The target is Fe-S-cluster-containing hydrogenase component 2 from an unclassified Halanaerobium.

Target sequence, possibly a single domain of the protein: MKKIVIEPEKCTGCRDCELVCSMTKEGEFNPMRALIKAVYFPEEMVTVPLTCLQCEDPLCMDVCPASAIGRNEAGAVVINEDRCIGCHMCVSVCPVGAIKDVPGRGVVTKCDLCKGEPACVDICSAGALSYEETDEFDTARSRSAAEEIRKVLKGGQL

Starting nanobody, numbered sequentially along the chain: QVQLQESGGGLVQPGGSLRLSCAASGSTSGIIATGWYRQDPGKGRELVALIKSDGPTYYAGSVKGRFTISRDNAKNTVYLEMSSLKPEDTAVYYCNALRRESLYKFEHFWGQGTQVTVSS

Computed backbone of the complex, before any changes:
Amino acid sequence: MKKIVIEPEKCTGCRDCELVCSMTKEGEFNPMRALIKAVYFPEEMVTVPLTCLQCEDPLCMDVCPASAIGRNEAGAVVINEDRCIGCHMCVSVCPVGAIKDVPGRGVVTKCDLCKGEPACVDICSAGALSYEETDEFDTARSRSAAEEIRKVLKGGQL
Amino acid sequence: QVQLQESGGGLVQPGGSLRLSCAASGSTSGIIATGWYRQDPGKGRELVALIKSDGPTYYAGSVKGRFTISRDNAKNTVYLEMSSLKPEDTAVYYCNALRRESLYKFEHFWGQGTQVTVSS
Repeated sequence: MKKIVIEPEKCTGCRDCELVCSMTKEGEFNPMRALIKAVYFPEEMVTVPLTCLQCEDPLCMDVCPASAIGRNEAGAVVINEDRCIGCHMCVSVCPVGAIKDVPGRGVVTKCDLCKGEPACVDICSAGALSYEETDEFDTARSRSAAEEIRKVLKGGQL
Repeated sequence: QVQLQESGGGLVQPGGSLRLSCAASGSTSGIIATGWYRQDPGKGRELVALIKSDGPTYYAGSVKGRFTISRDNAKNTVYLEMSSLKPEDTAVYYCNALRRESLYKFEHFWGQGTQVTVSS
């Protein structure tokens, strides 16, 4: 399946991915509602766009006690909000903090790849985000980046 | 390895009460959540109640207000107190413990199940 591939070294920090994600999902420019986050690392003076990596072995799905997290027909890991009980176990295990609360509903949500048309990829002129079939090597690069980022986030949300 | 032993199932009339117990033994130090699930014949297991190791509890809508999950840390035992039982609560009830094996690896452990039958 195709996944969002992140190449942090190409990111310019423009934050257009956050704006288009919130416009696509909420119908307004609100970066607090975006499911992708351009994270600034002050020590390195770089910005990294982070979203759900669509992990091969998704920890969020493994730990979900209500079976609210599964794969759709395209193979994307998605959350069924109607089944979600709001326990946050998936939030705790996500290496990039990609799972967020839905305000006022007591459930969580995550990127669903815009159903195969990721707007964040389309707007990223720098090419830091791409939407590609990946092999095991490309998946390993994305996971290594996520592990470095998890050290900074200490298991929080984006 | 974690071993789970359920007990407390049985036959009860509608409106009755039961207390299920799930005693855990073995390598229990990594358990992050324990839950009760139930299964009708020919269907998948569905979550009934969950208790996280840090205390919070969660319930399926169909049992909320009637069932209570709790933990006795000294006995390594999780309980499901079931009250106002209905015929639709009839199922095999399974205990599940979710254990963190490492930073990125988790394992579920299941008991053998205990039958609860609510019949008029």

All structures and binding effects here are model predictions, and experiments might show otherwise.

## Round 1: L50V + Y104W

If the L50V + Y104W variant were built, would it beat the starting design at binding the target? Probably not; it is predicted to fall short.

In the binder's CDR2, L50 rests against target P65 and C87, while the shorter valine reaches only P65. In CDR3, position 104 leaves target L59 for P95, R143 and E147, and binder L103 picks up target R150. The lost C87 contact may outweigh these gains, but the two changes are not separated.

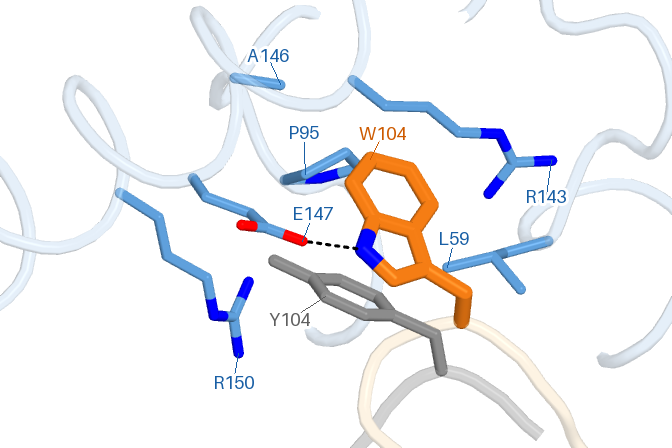
Y104W near target L59, P95, R143, A146, E147 and R150, with the old side chain gray, the new one orange and target residues blue. These views use one predicted model apiece and draw its polar contacts as dashes; a bond that most other predictions lack is treated as absent in the text.

## Round 2: Y58H + Y104L

Does Y58H + Y104L grip the target more tightly than the current lead, still the starting design? Seemingly not; its modelled grip loosens.

Binder Y58, in CDR2, lies across the target's I85, G86 and C87 loop. Histidine adds a hydrogen bond to the I85 backbone but gives up G86. Leucine at 104 touches target L59, as tyrosine did. Both replacements are smaller, so reduced surface coverage is a plausible cost.

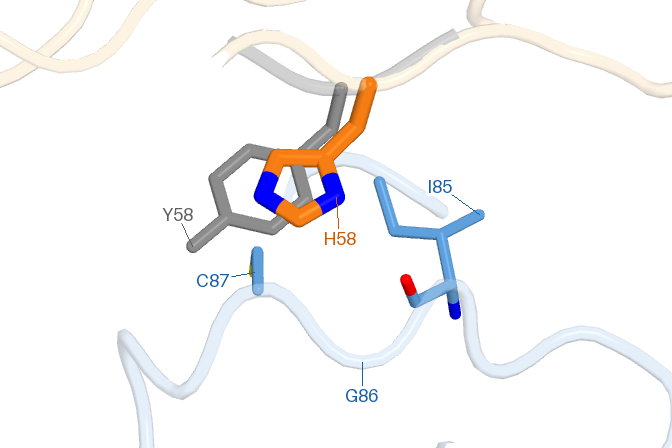
Y58H beside target I85, G86 and C87.

## Round 3: L50V + K52S

True or false: L50V + K52S would outperform the current lead. False; it is expected to bind far less well.

Binder K52, also in CDR2, normally hydrogen bonds to the backbone of target C87 and leans on M89. The variant cannot be placed reliably on the target, so its contacts are unknown. Shortening both side chains may remove too much support around C87.

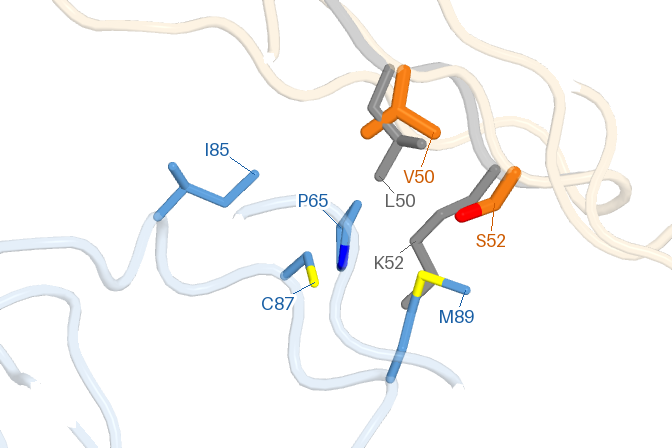
L50V + K52S with target P65, I85, C87 and M89.

## Round 4: K52M + R100F

Is the effect of K52M + R100F on affinity positive, negative or null? Negative, by prediction.

Methionine keeps the contact with target M89, but cannot donate lysine's hydrogen bond to C87. In CDR3, binder R100 sits near the similarly charged target R150. Phenylalanine removes that pairing and meets target V63 and V93, while binder F106 gains target D62. These apparent benefits may not repay the lost bond.

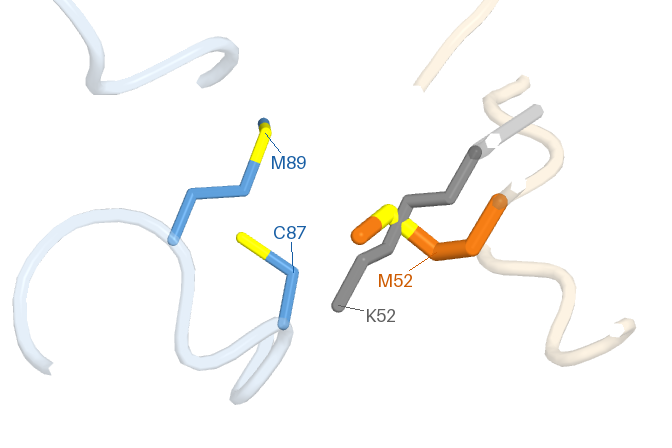
K52M beside target C87 and M89.

## Round 5: Y58A + R100S

Would Y58A + R100S, once made, bind better than the current lead? Probably not; the prediction puts it far behind.

No trustworthy binding arrangement emerges. Alanine removes the ring that covered target I85 through C87, and serine removes most of binder R100. Any relief from repulsion by target R150 seems insufficient, though either truncation could be responsible.

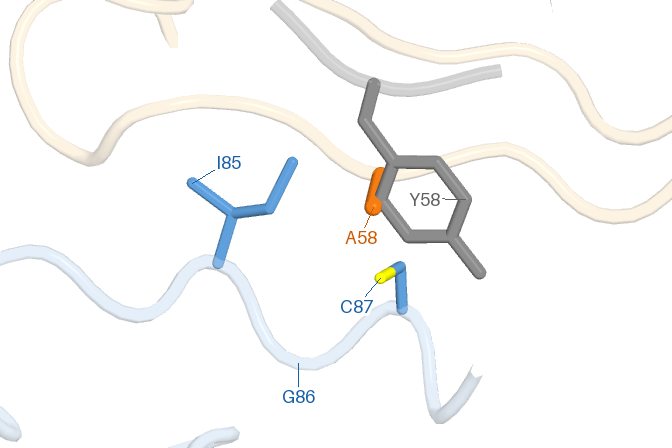
Y58A with target I85, G86 and C87.

## Round 6: K52E + Y104L

Does K52E + Y104L hold the target more firmly? Seemingly not; its predicted hold is much weaker.

Glutamate only grazes target C87 and M89, and its carboxylate cannot replace lysine as a hydrogen bond donor. Leucine at 104 again touches target L59. Y104L also appeared in round 2 with a smaller loss, which suggests that K52E is more costly than Y58H.

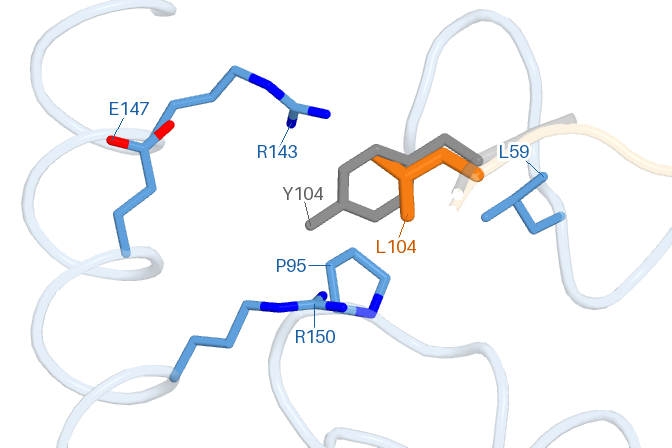
Y104L with target L59, P95, R143, E147 and R150.

## Round 7: Y58D + Y104K

True or false: Y58D + Y104K would bind better than the current lead. False; it is modelled to underperform.

Aspartate retains target I85 and C87 but misses G86, and lysine hardly reaches target L59. Two aromatic rings have become charged groups, which are costly to bury and find no salt bridge partners here. That probably explains the decline.

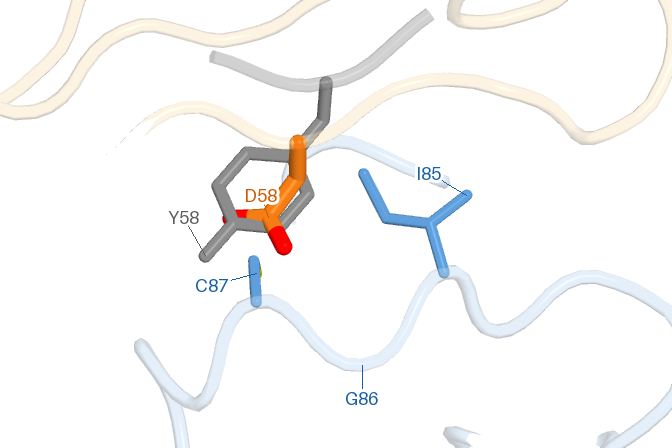
Y58D beside target I85, G86 and C87.

## Round 8: L50R + F106N

Does L50R + F106N raise affinity, lower it or leave it alone? It lowers the computed affinity sharply.

Binder L50 covered target P65 and C87, and F106 in CDR3 nestled among target L59, V63 and V93. The binder now docks differently: arginine forms salt bridges with target D57 and D62 and touches L59, while asparagine bonds to the backbone of target M61. These polar contacts appear to be poor substitutes for the hydrophobic ones.

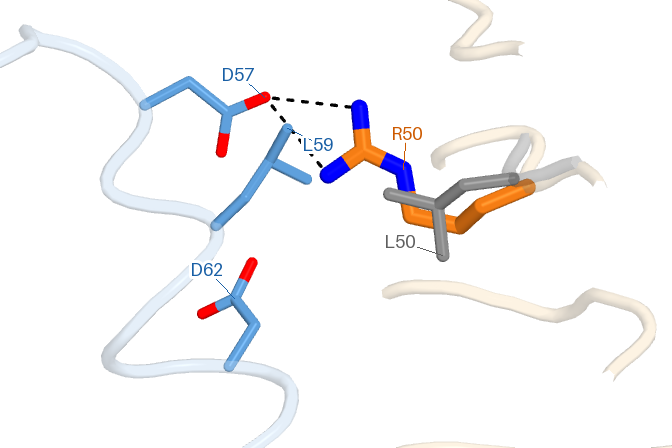
L50R with target D57, L59 and D62, with the old binder overlaid on the new pose.

## Round 9: Y104W + F106M

Assuming Y104W + F106M were built, would it beat the current lead? Most likely yes; it is predicted to bind better, and both changes carry forward.

Tryptophan trades target L59 for L53, P95, R143 and E147, and hydrogen bonds to E147. Flexible, nonpolar methionine preserves the contacts with target L59, V63 and V93. Binder R100 now rests on target V93 and bonds to its backbone, and binder L50 gains target M89. In the framework, Y37 loses its bond to target P65, and L47 loses target A66.

The broad tryptophan ring is a tempting explanation. Yet the same change accompanied a loss in round 1, so its partner change evidently matters.

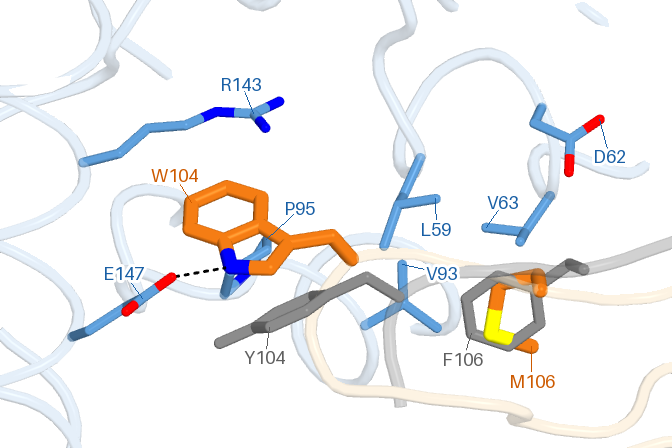
Y104W + F106M among target L59, D62, V63, V93, P95, R143 and E147.

## Round 10: K52Q + W104D

Does K52Q + W104D grip more tightly than the new lead? Seemingly not; its modelled grip stays similar, and the lead is unchanged.

Glutamine, a neutral donor, keeps both the C87 backbone bond and the M89 contact on the target. Aspartate abandons tryptophan's patch and just brushes target L59. Binder Y37 regains its bond to target P65, while binder I32 and R100 let go of target M89 and V93 respectively. The contacts do not explain why so much can be lost at so little cost.

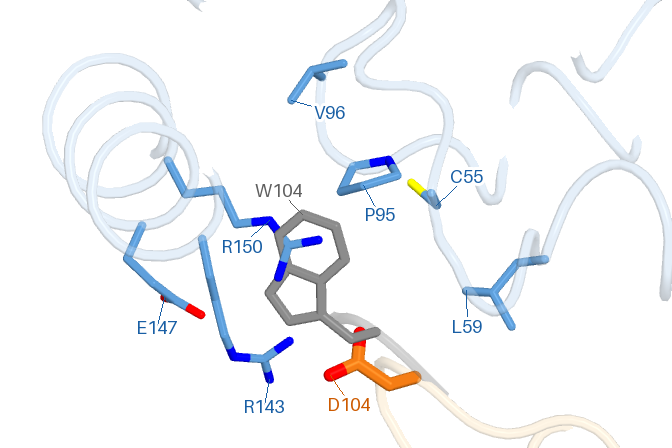
W104D with target C55, L59, P95, V96, R143, E147 and R150.

## Round 11: R100A + L103P

True or false: R100A + L103P would outdo the current lead. False; it is expected to trail badly.

In the lead, binder R100 bonds to the backbone of target S92 and V93, whereas alanine makes no lasting contact. Binder L103 lies against target P95 and R150, but proline only skims target L59 and R150 and may distort CDR3. Binder H108 also loses a bond to target D62. Arginine's backbone bonds may be worth its awkward proximity to R150.

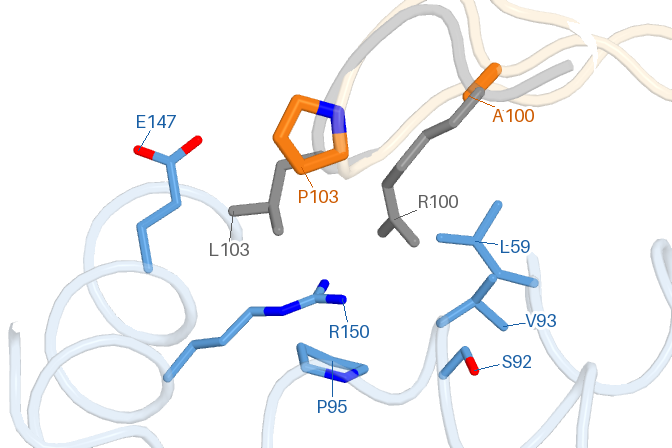
R100A + L103P with target L59, S92, V93, P95, E147 and R150.

## Round 12: Y58L + R100L

Is the effect of Y58L + R100L on affinity positive, negative or null? Strongly negative, as computed.

The binder shifts to another orientation. Position 58 moves from target I85 and C87 to M89, S92 and V93. Leucine at 100 meets target L53, A146, I149 and R150, and its backbone bonds to R150. Losing the tyrosine ring and arginine's hydrogen bonds together may unseat the original arrangement.

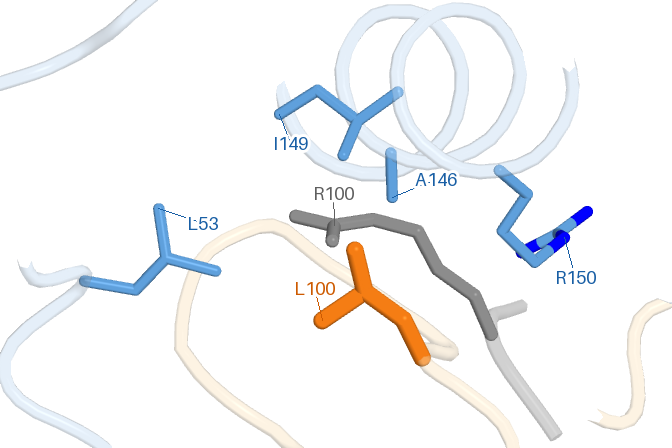
R100L near target L53, A146, I149 and R150, with the old binder overlaid on the new pose.

## Round 13: Y58R + K105T

Would a Y58R + K105T variant beat the current lead at binding? Probably not; it is predicted to fall far short.

Arginine keeps target C87 and bonds to the G86 backbone, but loses I85. In CDR3, K105 had only a faint contact with target L59, and threonine has no consistent one. Binder W104 gains target V96, but binder I32 loses target M89, L50 loses P65, and H108 loses its bond to the D62 backbone. The interface seems to loosen broadly.

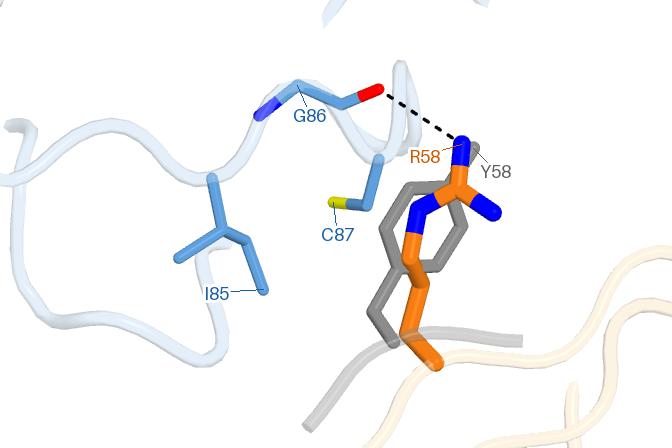
Y58R beside target I85, G86 and C87.

## Round 14: L103R + H108K

Does L103R + H108K cling more tightly to the target? Seemingly not; its modelled grip slackens greatly.

Arginine keeps target P95 and forms a salt bridge with E147, but brings positive charge close to target R150. In CDR3, H108 rests on target D62 and bonds to its side chain and backbone; lysine keeps only the backbone bond. Binder L50 also loses target M89. Repulsion and a poorer fit at D62 could both outweigh the salt bridge.

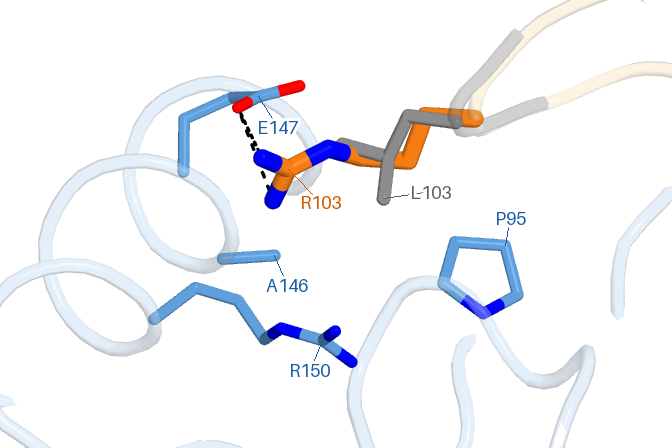
L103R near target P95, A146, E147 and R150.

## Round 15: L50Y + H108K

True or false: L50Y + H108K would outperform the current lead. False; its predicted binding is weaker.

Tyrosine keeps target M89 but loses P65 and C87, perhaps because it is too bulky. Binder K52 swaps target C87 and M89 for a bond to S92, I32 loses M89, and W104 gains V96. This time lysine at 108 adds a salt bridge to its backbone bond with target D62, which apparently cannot offset the disturbance around CDR2.

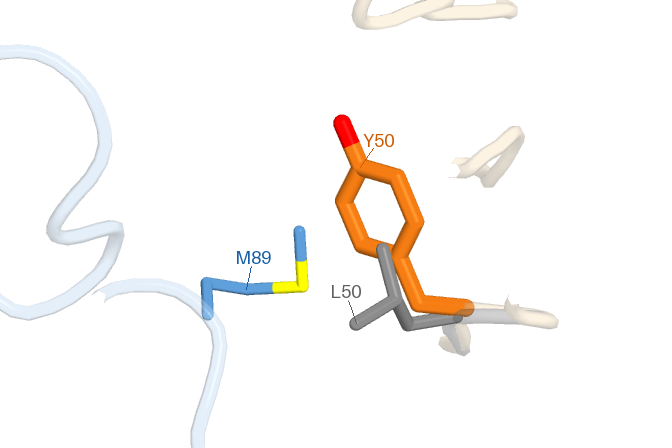
L50Y beside target M89, with the old binder overlaid on the new pose.

## Round 16: K52F + M106L

Does K52F + M106L raise affinity, lower it or leave it alone? It raises the predicted affinity, and both changes are kept.

Phenylalanine gives up the bond to target C87 but spreads across H88, M89 and S92. Leucine retains target L59 and V93 while releasing V63. Binder L98 gains target M89 as binder I32 and A33 leave it, and L50 loses target P65. A broad ring may compensate for the missing bond in a way methionine could not in round 4, although leucine may share the credit.

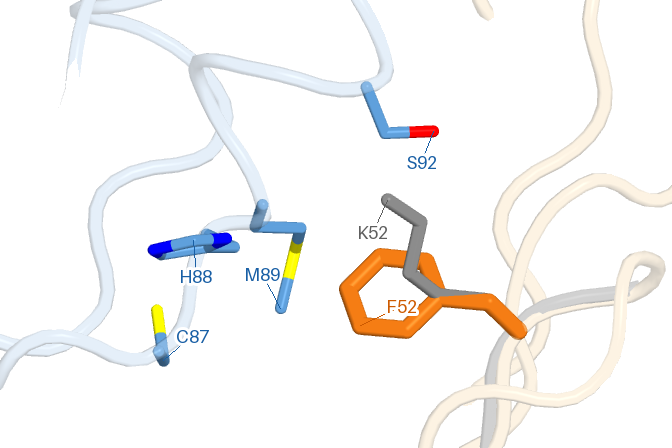
K52F with target C87, H88, M89 and S92, with the old binder overlaid on the new pose.

## What the target wants

The best design overall comes from round 16 and differs from the start by K52F + Y104W + F106L. It is predicted to bind far better, with a confidently modelled interface.

Final sequence: QVQLQESGGGLVQPGGSLRLSCAASGSTSGIIATGWYRQDPGKGRELVALIFSDGPTYYAGSVKGRFTISRDNAKNTVYLEMSSLKPEDTAVYYCNALRRESLWKLEHFWGQGTQVTVSS

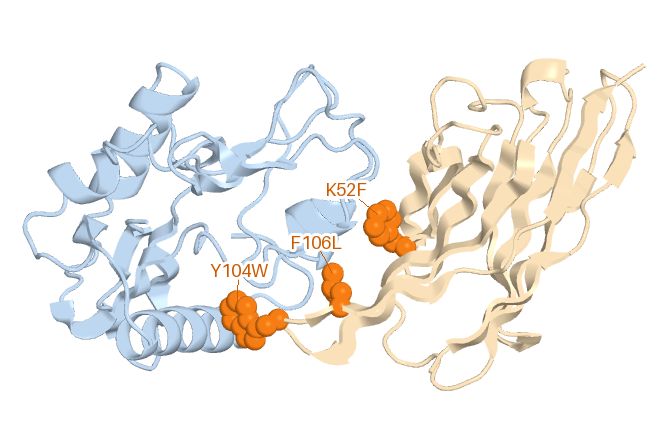
The whole final complex, with the target pale blue, the binder pale orange and side chains that differ from the start as orange spheres.

The predictions favor largely nonpolar coverage of the target from I85 to V93, though paired changes make each preference an inference. On the binder, that means leucine at 50 against target M89, phenylalanine at 52 over H88, M89 and S92, and tyrosine at 58 along I85 through C87. Hydrogen bond donors also serve at 52, less well in the combinations tried. Binder L47 covers target P65 and C87, and L98 covers V63 and M89.

In CDR3, they favor arginine at 100 for the backbone of target S92 and V93, leucine at 103 against P95 and R150, a hydrophobic residue at 106 against L59 and V93, and histidine at 108 for D62. Tryptophan at 104 fits between target L53, P95 and the helix bearing R143 and E147, although the tie with aspartate leaves its importance uncertain.

They weigh against replacing binder L50, Y58 or R100, placing serine or glutamate at 52, putting proline or arginine at 103, and making 106 polar. New salt bridges are a poor guide here, since every variant that gained one is predicted to bind less well.